The starting design was a nanobody (VHH) modeled against a DUF600 domain-containing protein from Acinetobacter, with all three CDR loops on the target.

Target sequence: MNFLRKSELINSILQKIASLAVNDWRNIIYYTERLRDNNIGLRNKDTALCWVGDNLKLYTDDYPLRSSMEPYKTINILFEECEKSGDNWCALSLFLDHHGKYSSKFYYEGTPLLNGNDAELSKRLAEINPTENL

Starting design: EVQLLESGGGLVQPGGSLRLSCAASGFIFFLSNMSWVRQAPGKGPEWVSAIDDFGDETDYADSVKGRFTISRDNSKNTLYLQMNSLRAEDTAVYYCAKSPYYDPRTVLNRGQGTLVTVSS

The two are predicted to dock like this:
């Protein structure tokens, strides 16, 4: 997959995330896992953490991003196009702040969200947002 | 480390009700699937119920459907089991458990349990 196409998909995902975020958000981590199993097919799980207000309070109630198919569908496109070009990632972490600054990290082994590995999941969430104590 | 602390067990007559609570800490509660399992004296563990991370999906063993209700409060890091129309066969130690997303019947972590005794 060429660099421009990958960047376009990531930017589209970030725009969808921002449009579905809770009011008064400041920081978002969107974290997704994709695991292709030859016998069962694709296992996947998306999740998000959202901080609101000047005190950066972690939002724990329901909100539209949690249940939306829009970022999920575009992430599936990214996953499939990466897979076709030999870029076989199994997890993606995205950080976005309310000023529009973002970062991304791809993982190529381990699915701690799917597997319930709390220590590894917490480590990955901290890696993309080192100023948050999860 | 994952910590799960059950409470609310006790002695109750058949037909009665109890509400179990489980206080969770050491992990991000609203990212986790949760379940209840029970173990009657002299028997193996039995899966009772499961709930997904925000409570959109719930499931129950056939033996408890219509009588038990699983719920959660993510703002309090607490899992609940409302048990109604209790029967003698519901007598067991009840455990709060954390499960992987792909299999709500697998137990990754469990608490120490709370004893429920249903007797006349």

In CDR1, Phe27, Phe30 and Leu31 rested on a surface that included target Thr47, Leu49, Leu58 and Asp118. In CDR2, Asp53 and Asp56 formed salt bridges with target Lys45 and Arg66, respectively. CDR3 lay along target Leu114 to Asp118. Numbering is sequential along each chain and follows no antibody scheme. All structures were computed, so each effect on binding is a prediction, not a measurement.

## Variant 1: Y102D

Y102D replaced a CDR3 tyrosine that lay against target Arg43 and Leu114. Predicted affinity fell, and the starting design remained the current lead. The variant could not be placed reliably, though lost ring packing is a possible cause.

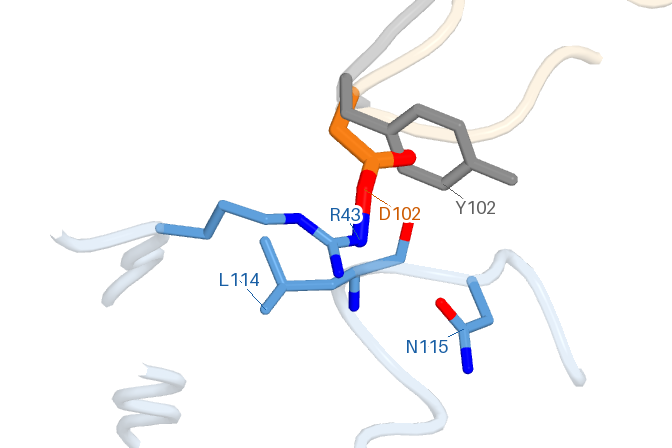
Y102D near target Arg43, Leu114 and Asn115, with the old side chain gray, the new one orange and target residues blue. Dashes in these pictures mark polar contacts in a single prediction; the discussion ignores those that don't recur across predictions.

## Variant 2: F54Q and Y101D

F54Q removed a CDR2 ring from target Arg66, while Y101D removed a CDR3 ring from target Lys45 and Leu114. The pair ranked far lower and gave no dependable binding mode. Losing either aromatic contact could have been responsible.

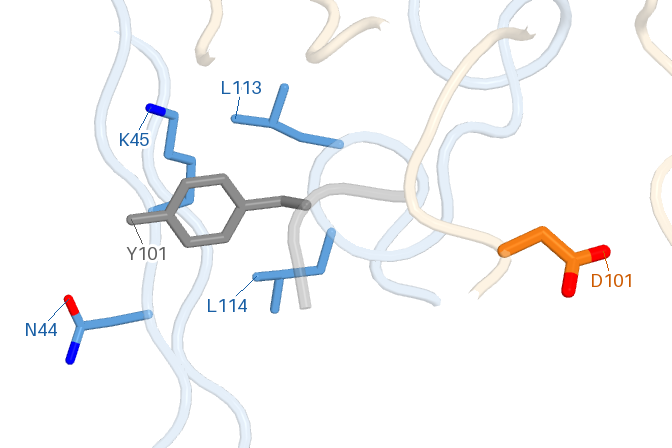
Y101D laid onto the earlier pose, near target Lys45 and Leu114.

## Variant 3: Y101F

Y101F deleted the hydroxyl of binder Tyr101, which touched target Lys45 and Leu114 and shared a backbone hydrogen bond with the latter. Predicted affinity rose, making this the current lead. Phenylalanine kept those contacts and added target Leu113, suggesting that a less polar ring suited the leucine patch. Binder Phe30 also reached target Leu49, while binder Tyr102 left target Arg43.

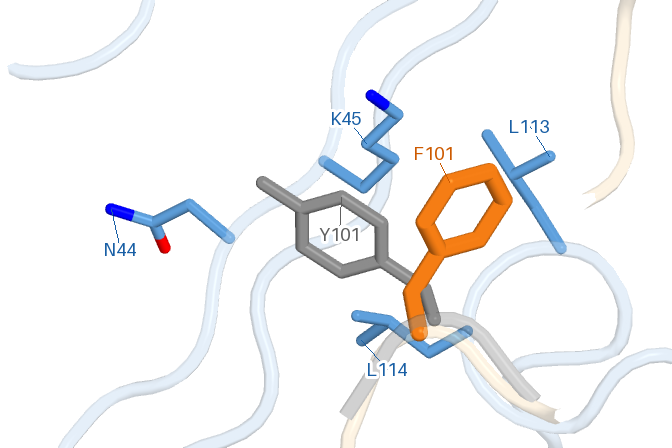
Y101F beside target Lys45, Leu113 and Leu114.

## Variant 4: I28H, L31M and F101W

In CDR1, I28H changed a residue grazing target Ser122 and Leu125, and L31M one resting on target Thr47, Leu49 and Leu121. F101W enlarged the ring at target Lys45, Leu113 and Leu114. This was a far poorer predicted binder, with no trustworthy placement. Tryptophan may have been too bulky, but its effect was not isolated.

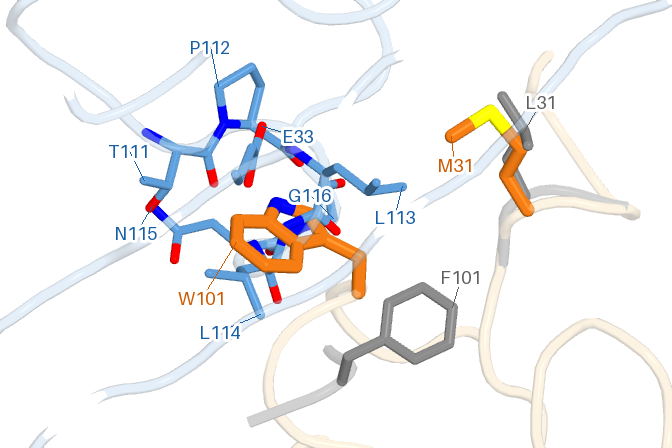
F101W and L31M on the earlier pose, with target Leu113, Leu114 and Asn115.

## Variant 5: F54E

F54E substituted an acid for the ring lying against target Arg66. Predicted affinity fell sharply, and the model of the complex was uncertain. Although glutamate can pair with arginine, this site apparently favored a broad aromatic face.

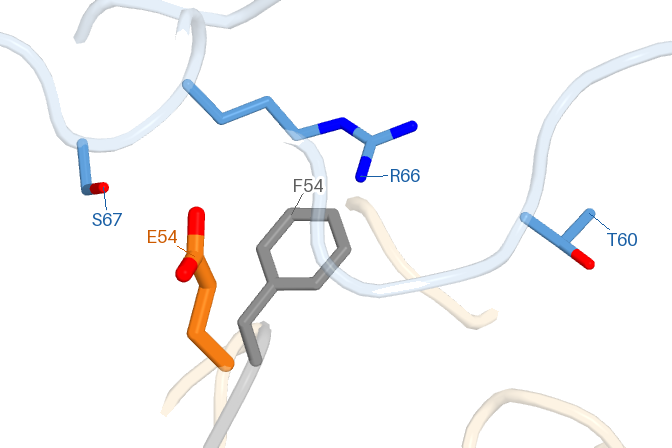
F54E with target Thr60, Arg66 and Ser67.

## Variant 6: K98W

K98W replaced the CDR3 lysine that formed a salt bridge with target Asp118 and a hydrogen bond to the backbone of target Gly116. The change was expected to reduce affinity greatly. No reliable complex emerged, plausibly because a bulky, neutral ring could not replace the charged amine.

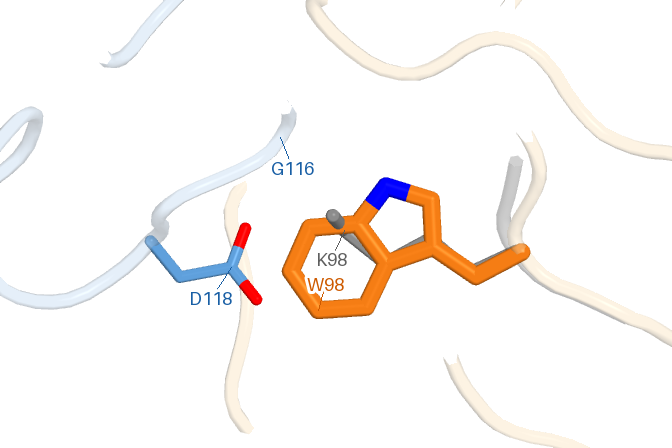
K98W overlaid on the earlier pose, beside target Gly116 and Asp118.

## Variant 7: K98V

K98V put a small, branched side chain in place of the same link to target Gly116 and Asp118. It ranked far lower, with its position unresolved. Excess bulk alone therefore seemed unlikely to explain this position's sensitivity.

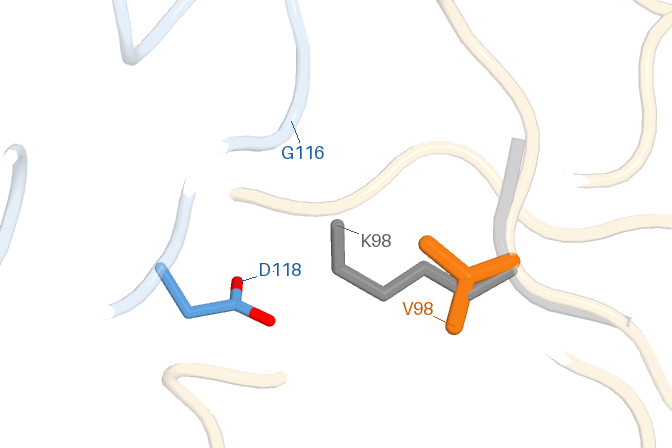
K98V on the earlier pose, near target Gly116 and Asp118.

## Variant 8: Y102D

Y102D was now made alongside binder Phe101, in a design where the tyrosine touched target Asn115. The variant ranked higher and became the current lead. Aspartate contacted target Arg43 and Leu114, with backbone-mediated hydrogen bonds to both, and its charge probably suited the arginine. The same change had ranked lower beside binder Tyr101, so its value appeared to depend on its neighbor.

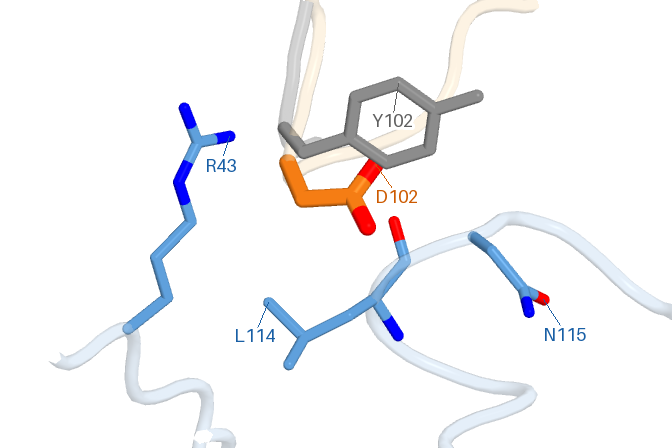
Y102D with target Arg43, Leu114 and Asn115.

## Variant 9: F27Y, F101L and L108N

F27Y added a hydroxyl to the ring on target Asp118, and F101L removed the ring at target Lys45, Leu113 and Leu114. L108N made a CDR3 contact with target Gly116 polar. Predicted affinity dropped steeply. Without a credible pose, the loss could not be traced to one change.

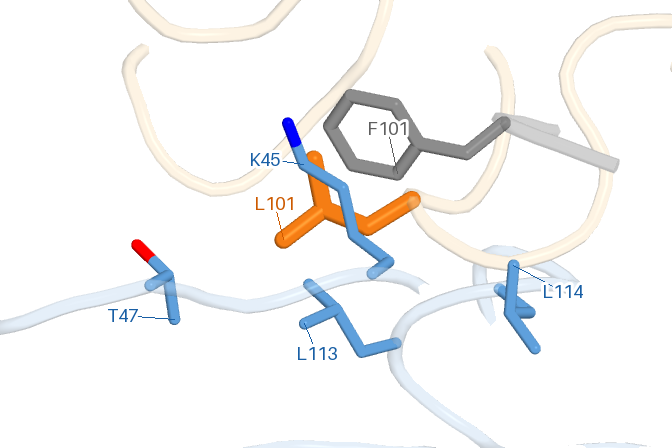
F101L laid onto the earlier pose, near target Lys45, Leu113 and Leu114.

## Variant 10: F30M and F54Y

F30M replaced a ring on target Leu49, Leu58 and Thr60, and F54Y extended one that now lay against target Asp62 and Tyr63. Together they were expected to enhance affinity, and both entered the current lead. Flexible methionine kept the same partners, while tyrosine met target Tyr63 and Pro64 and hydrogen-bonded to the backbone of target Ala48. That bond may have helped, though neither change was tested alone.

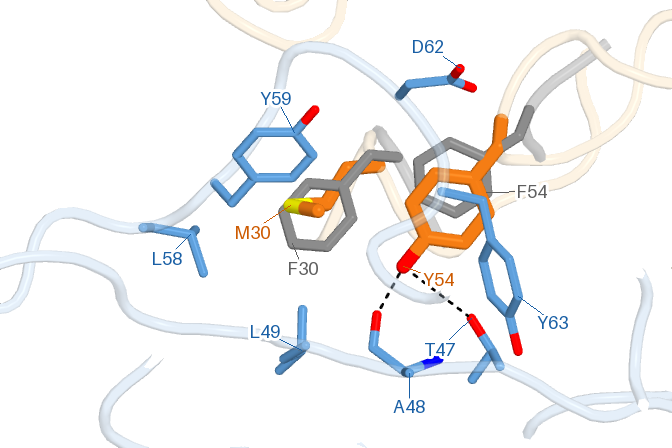
F54Y and F30M with target Ala48, Leu49, Leu58 and Tyr63.

## Variant 11: K98L

K98L exchanged the lysine bonded to target Gly116 and Asp118 for leucine. The result was a much poorer predicted binder that could not be positioned with confidence. A hydrocarbon chain without the amine was apparently insufficient.

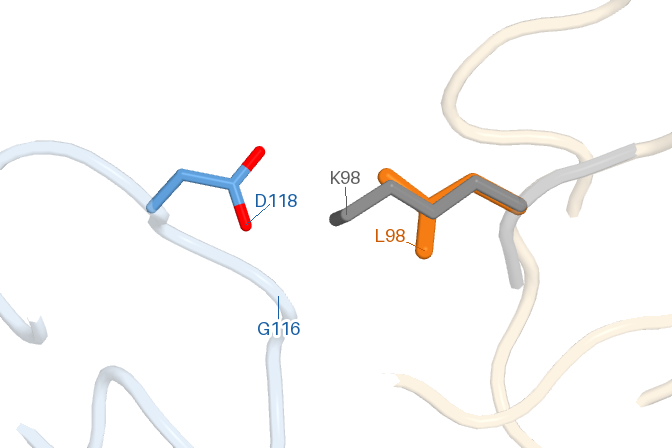
K98L on the earlier pose, beside target Gly116 and Asp118.

## Variant 12: Y54E, K98F and D102T

Y54E removed the ring at target Ala48, Tyr63 and Pro64, K98F the amine at target Gly116 and Asp118, and D102T the acid at target Arg43 and Leu114. The combination ranked far lower. Its pose was uncertain, and losses of packing and charge pairing may both have contributed.

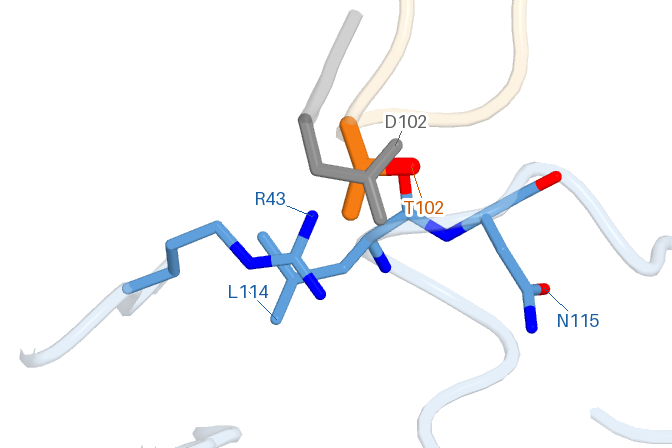
D102T overlaid on the earlier pose, near target Arg43 and Leu114.

## Variant 13: K98Y

K98Y placed a phenol where lysine had engaged target Gly116 and Asp118. Predicted affinity fell heavily, and no convincing arrangement emerged. Tyrosine can donate a hydrogen bond but lacks the positive charge that this site seemed to need.

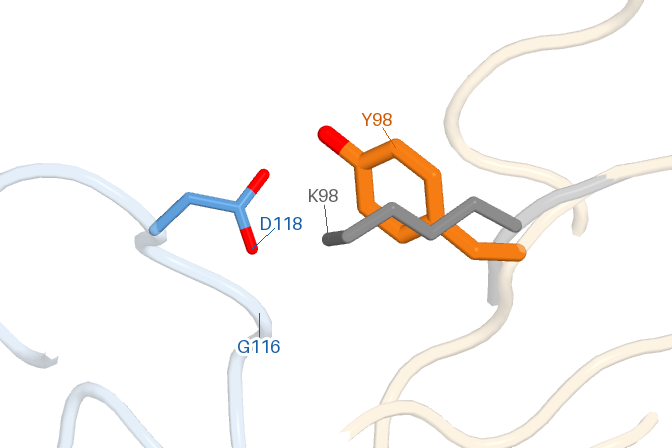
K98Y on the earlier pose, with target Gly116 and Asp118.

## Variant 14: Y54W

Y54W enlarged the residue contacting target Ala48, Tyr63 and Pro64. Predicted affinity was essentially unchanged, and the current lead kept tyrosine. Tryptophan lay instead on target Thr60, Asp61 and Arg66. Binder Asp56 gained a salt bridge to target Arg66, and binder Lys98 added packing against target Asp118. These gains may have offset the lost contacts.

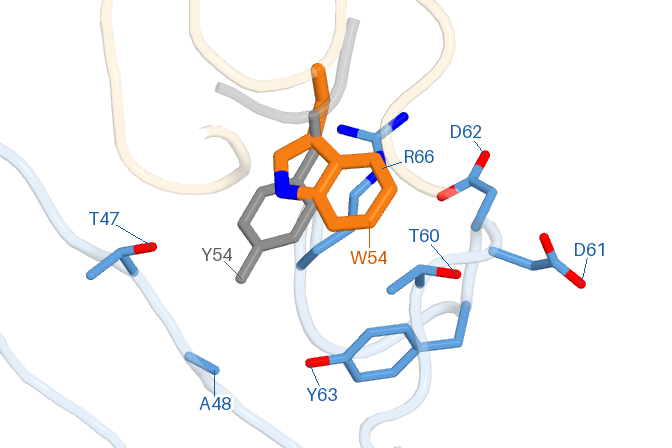
Y54W among target Ala48, Thr60, Asp61, Tyr63 and Arg66.

## Variant 15: I28M, Y54F and F101V

I28M altered a marginal contact with target Ser122 and Leu125, and Y54F changed the residue hydrogen-bonded to target Ala48. F101V shrank the side chain at target Lys45, Leu113 and Leu114. The variant ranked far below the current lead.

Methionine reached target Leu49, phenylalanine shifted to target Asp62 and Arg66, and valine missed target Leu113. Binder Pro100 and Asp102 also lost target Asn115 and Leu114, respectively. A looser CDR3 and the missing Ala48 bond were both plausible causes.

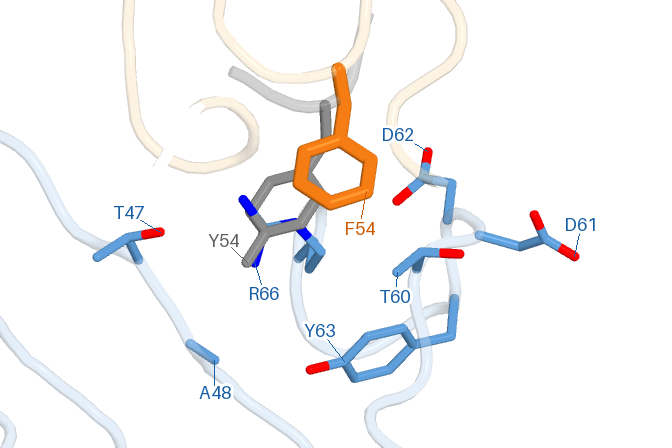
Y54F with target Ala48, Asp62, Tyr63 and Arg66.

## Variant 16: N33A, E57Y and P100L

N33A in CDR1 and E57Y in CDR2 changed residues without persistent target contacts, while P100L replaced a CDR3 proline on target Asn115. This better predicted binder became the current lead. Leucine still touched target Asn115, and the other two remained unengaged. Binder Phe101 and Asp102 lost their backbone hydrogen bonds to target Leu114, and Phe101 also lost its packing there. The contacts did not explain the gain.

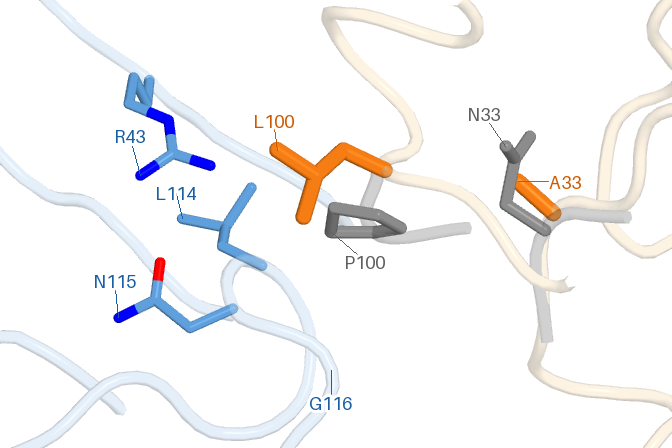
P100L and N33A with target Leu114, Asn115 and Gly116.

## Variant 17: K98T

K98T substituted a short polar residue for the lysine holding target Gly116 and Asp118. It was expected to reduce affinity substantially. Threonine only brushed target Asp118, and binder Tyr54 left target Ala48, Tyr63 and Pro64 for Arg66. Binder Ser32 gained a hydrogen bond to target Asp118 and binder Ile28 reached target Leu49, but these apparently could not compensate for the lysine's bonds.

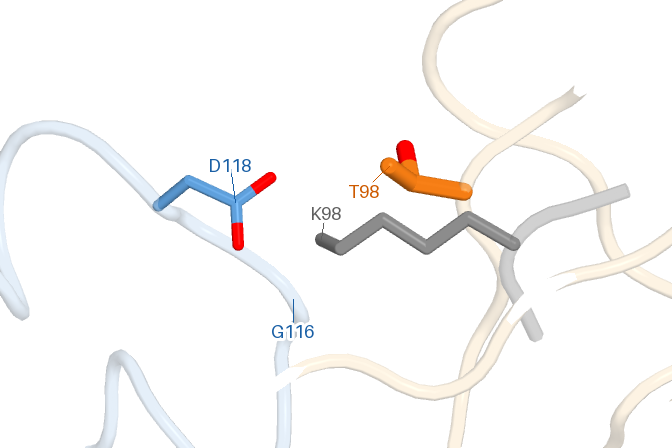
K98T beside target Gly116 and Asp118.

## Variant 18: F27R, Y54P and F101L

F27R removed the ring on target Asp118, Y54P the ring at target Ala48 and Asp62 to Pro64, and F101L the ring on target Lys45 and Leu113. Predicted affinity fell far below that of the current lead, and no reliable pose was found. Losing aromatic packing in every CDR was a likely cause, though the effects could not be separated.

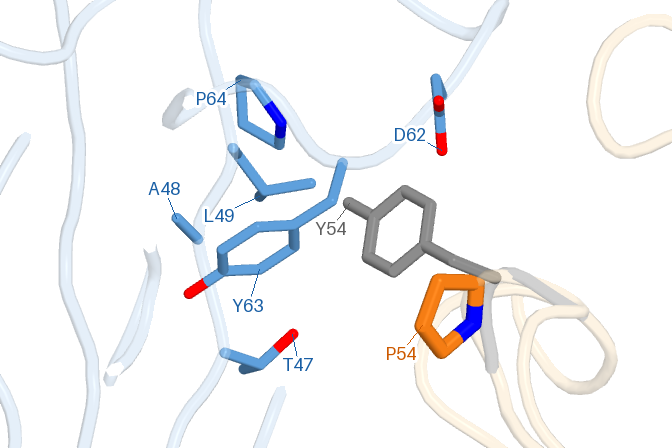
Y54P laid onto the earlier pose, near target Ala48, Tyr63 and Pro64.

## What the predictions favor

Variant 16 was the best design overall and ranked far above the start. It carried F30M, N33A, F54Y, E57Y, P100L, Y101F and Y102D, and its interface was confidently modeled.

Final design: EVQLLESGGGLVQPGGSLRLSCAASGFIFMLSAMSWVRQAPGKGPEWVSAIDDYGDYTDYADSVKGRFTISRDNSKNTLYLQMNSLRAEDTAVYYCAKSLFDDPRTVLNRGQGTLVTVSS

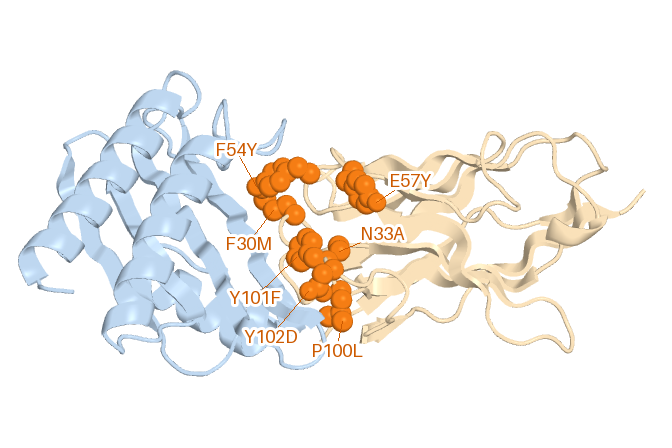
The final complex, with the target pale blue, the binder pale orange and side chains that differ from the start as orange spheres.

The predictions most clearly favor lysine at binder position 98, whose long, positive side chain reached target Asp118 and Gly116. At position 54 they favor an aromatic residue, with tyrosine and tryptophan about equal. At 101 they favor phenylalanine against target Lys45 and Leu113. With that ring present, they also favor aspartate at 102, which formed a salt bridge with target Arg43 in the final model.

Hydrophobic binder residues Phe27, Ile28, Met30, Leu31 and Leu100 supplied further packing, and binder Asp53 bonded to target Lys45 and Thr47, although none was tested alone. Binder Asp56 sat near target Asp62, a possible source of repulsion. The predictions argue against replacing binder Lys98 or putting glutamate at 54. Aliphatic, acidic or larger residues at 101 also look unfavorable, with less certainty because they appeared only alongside other changes.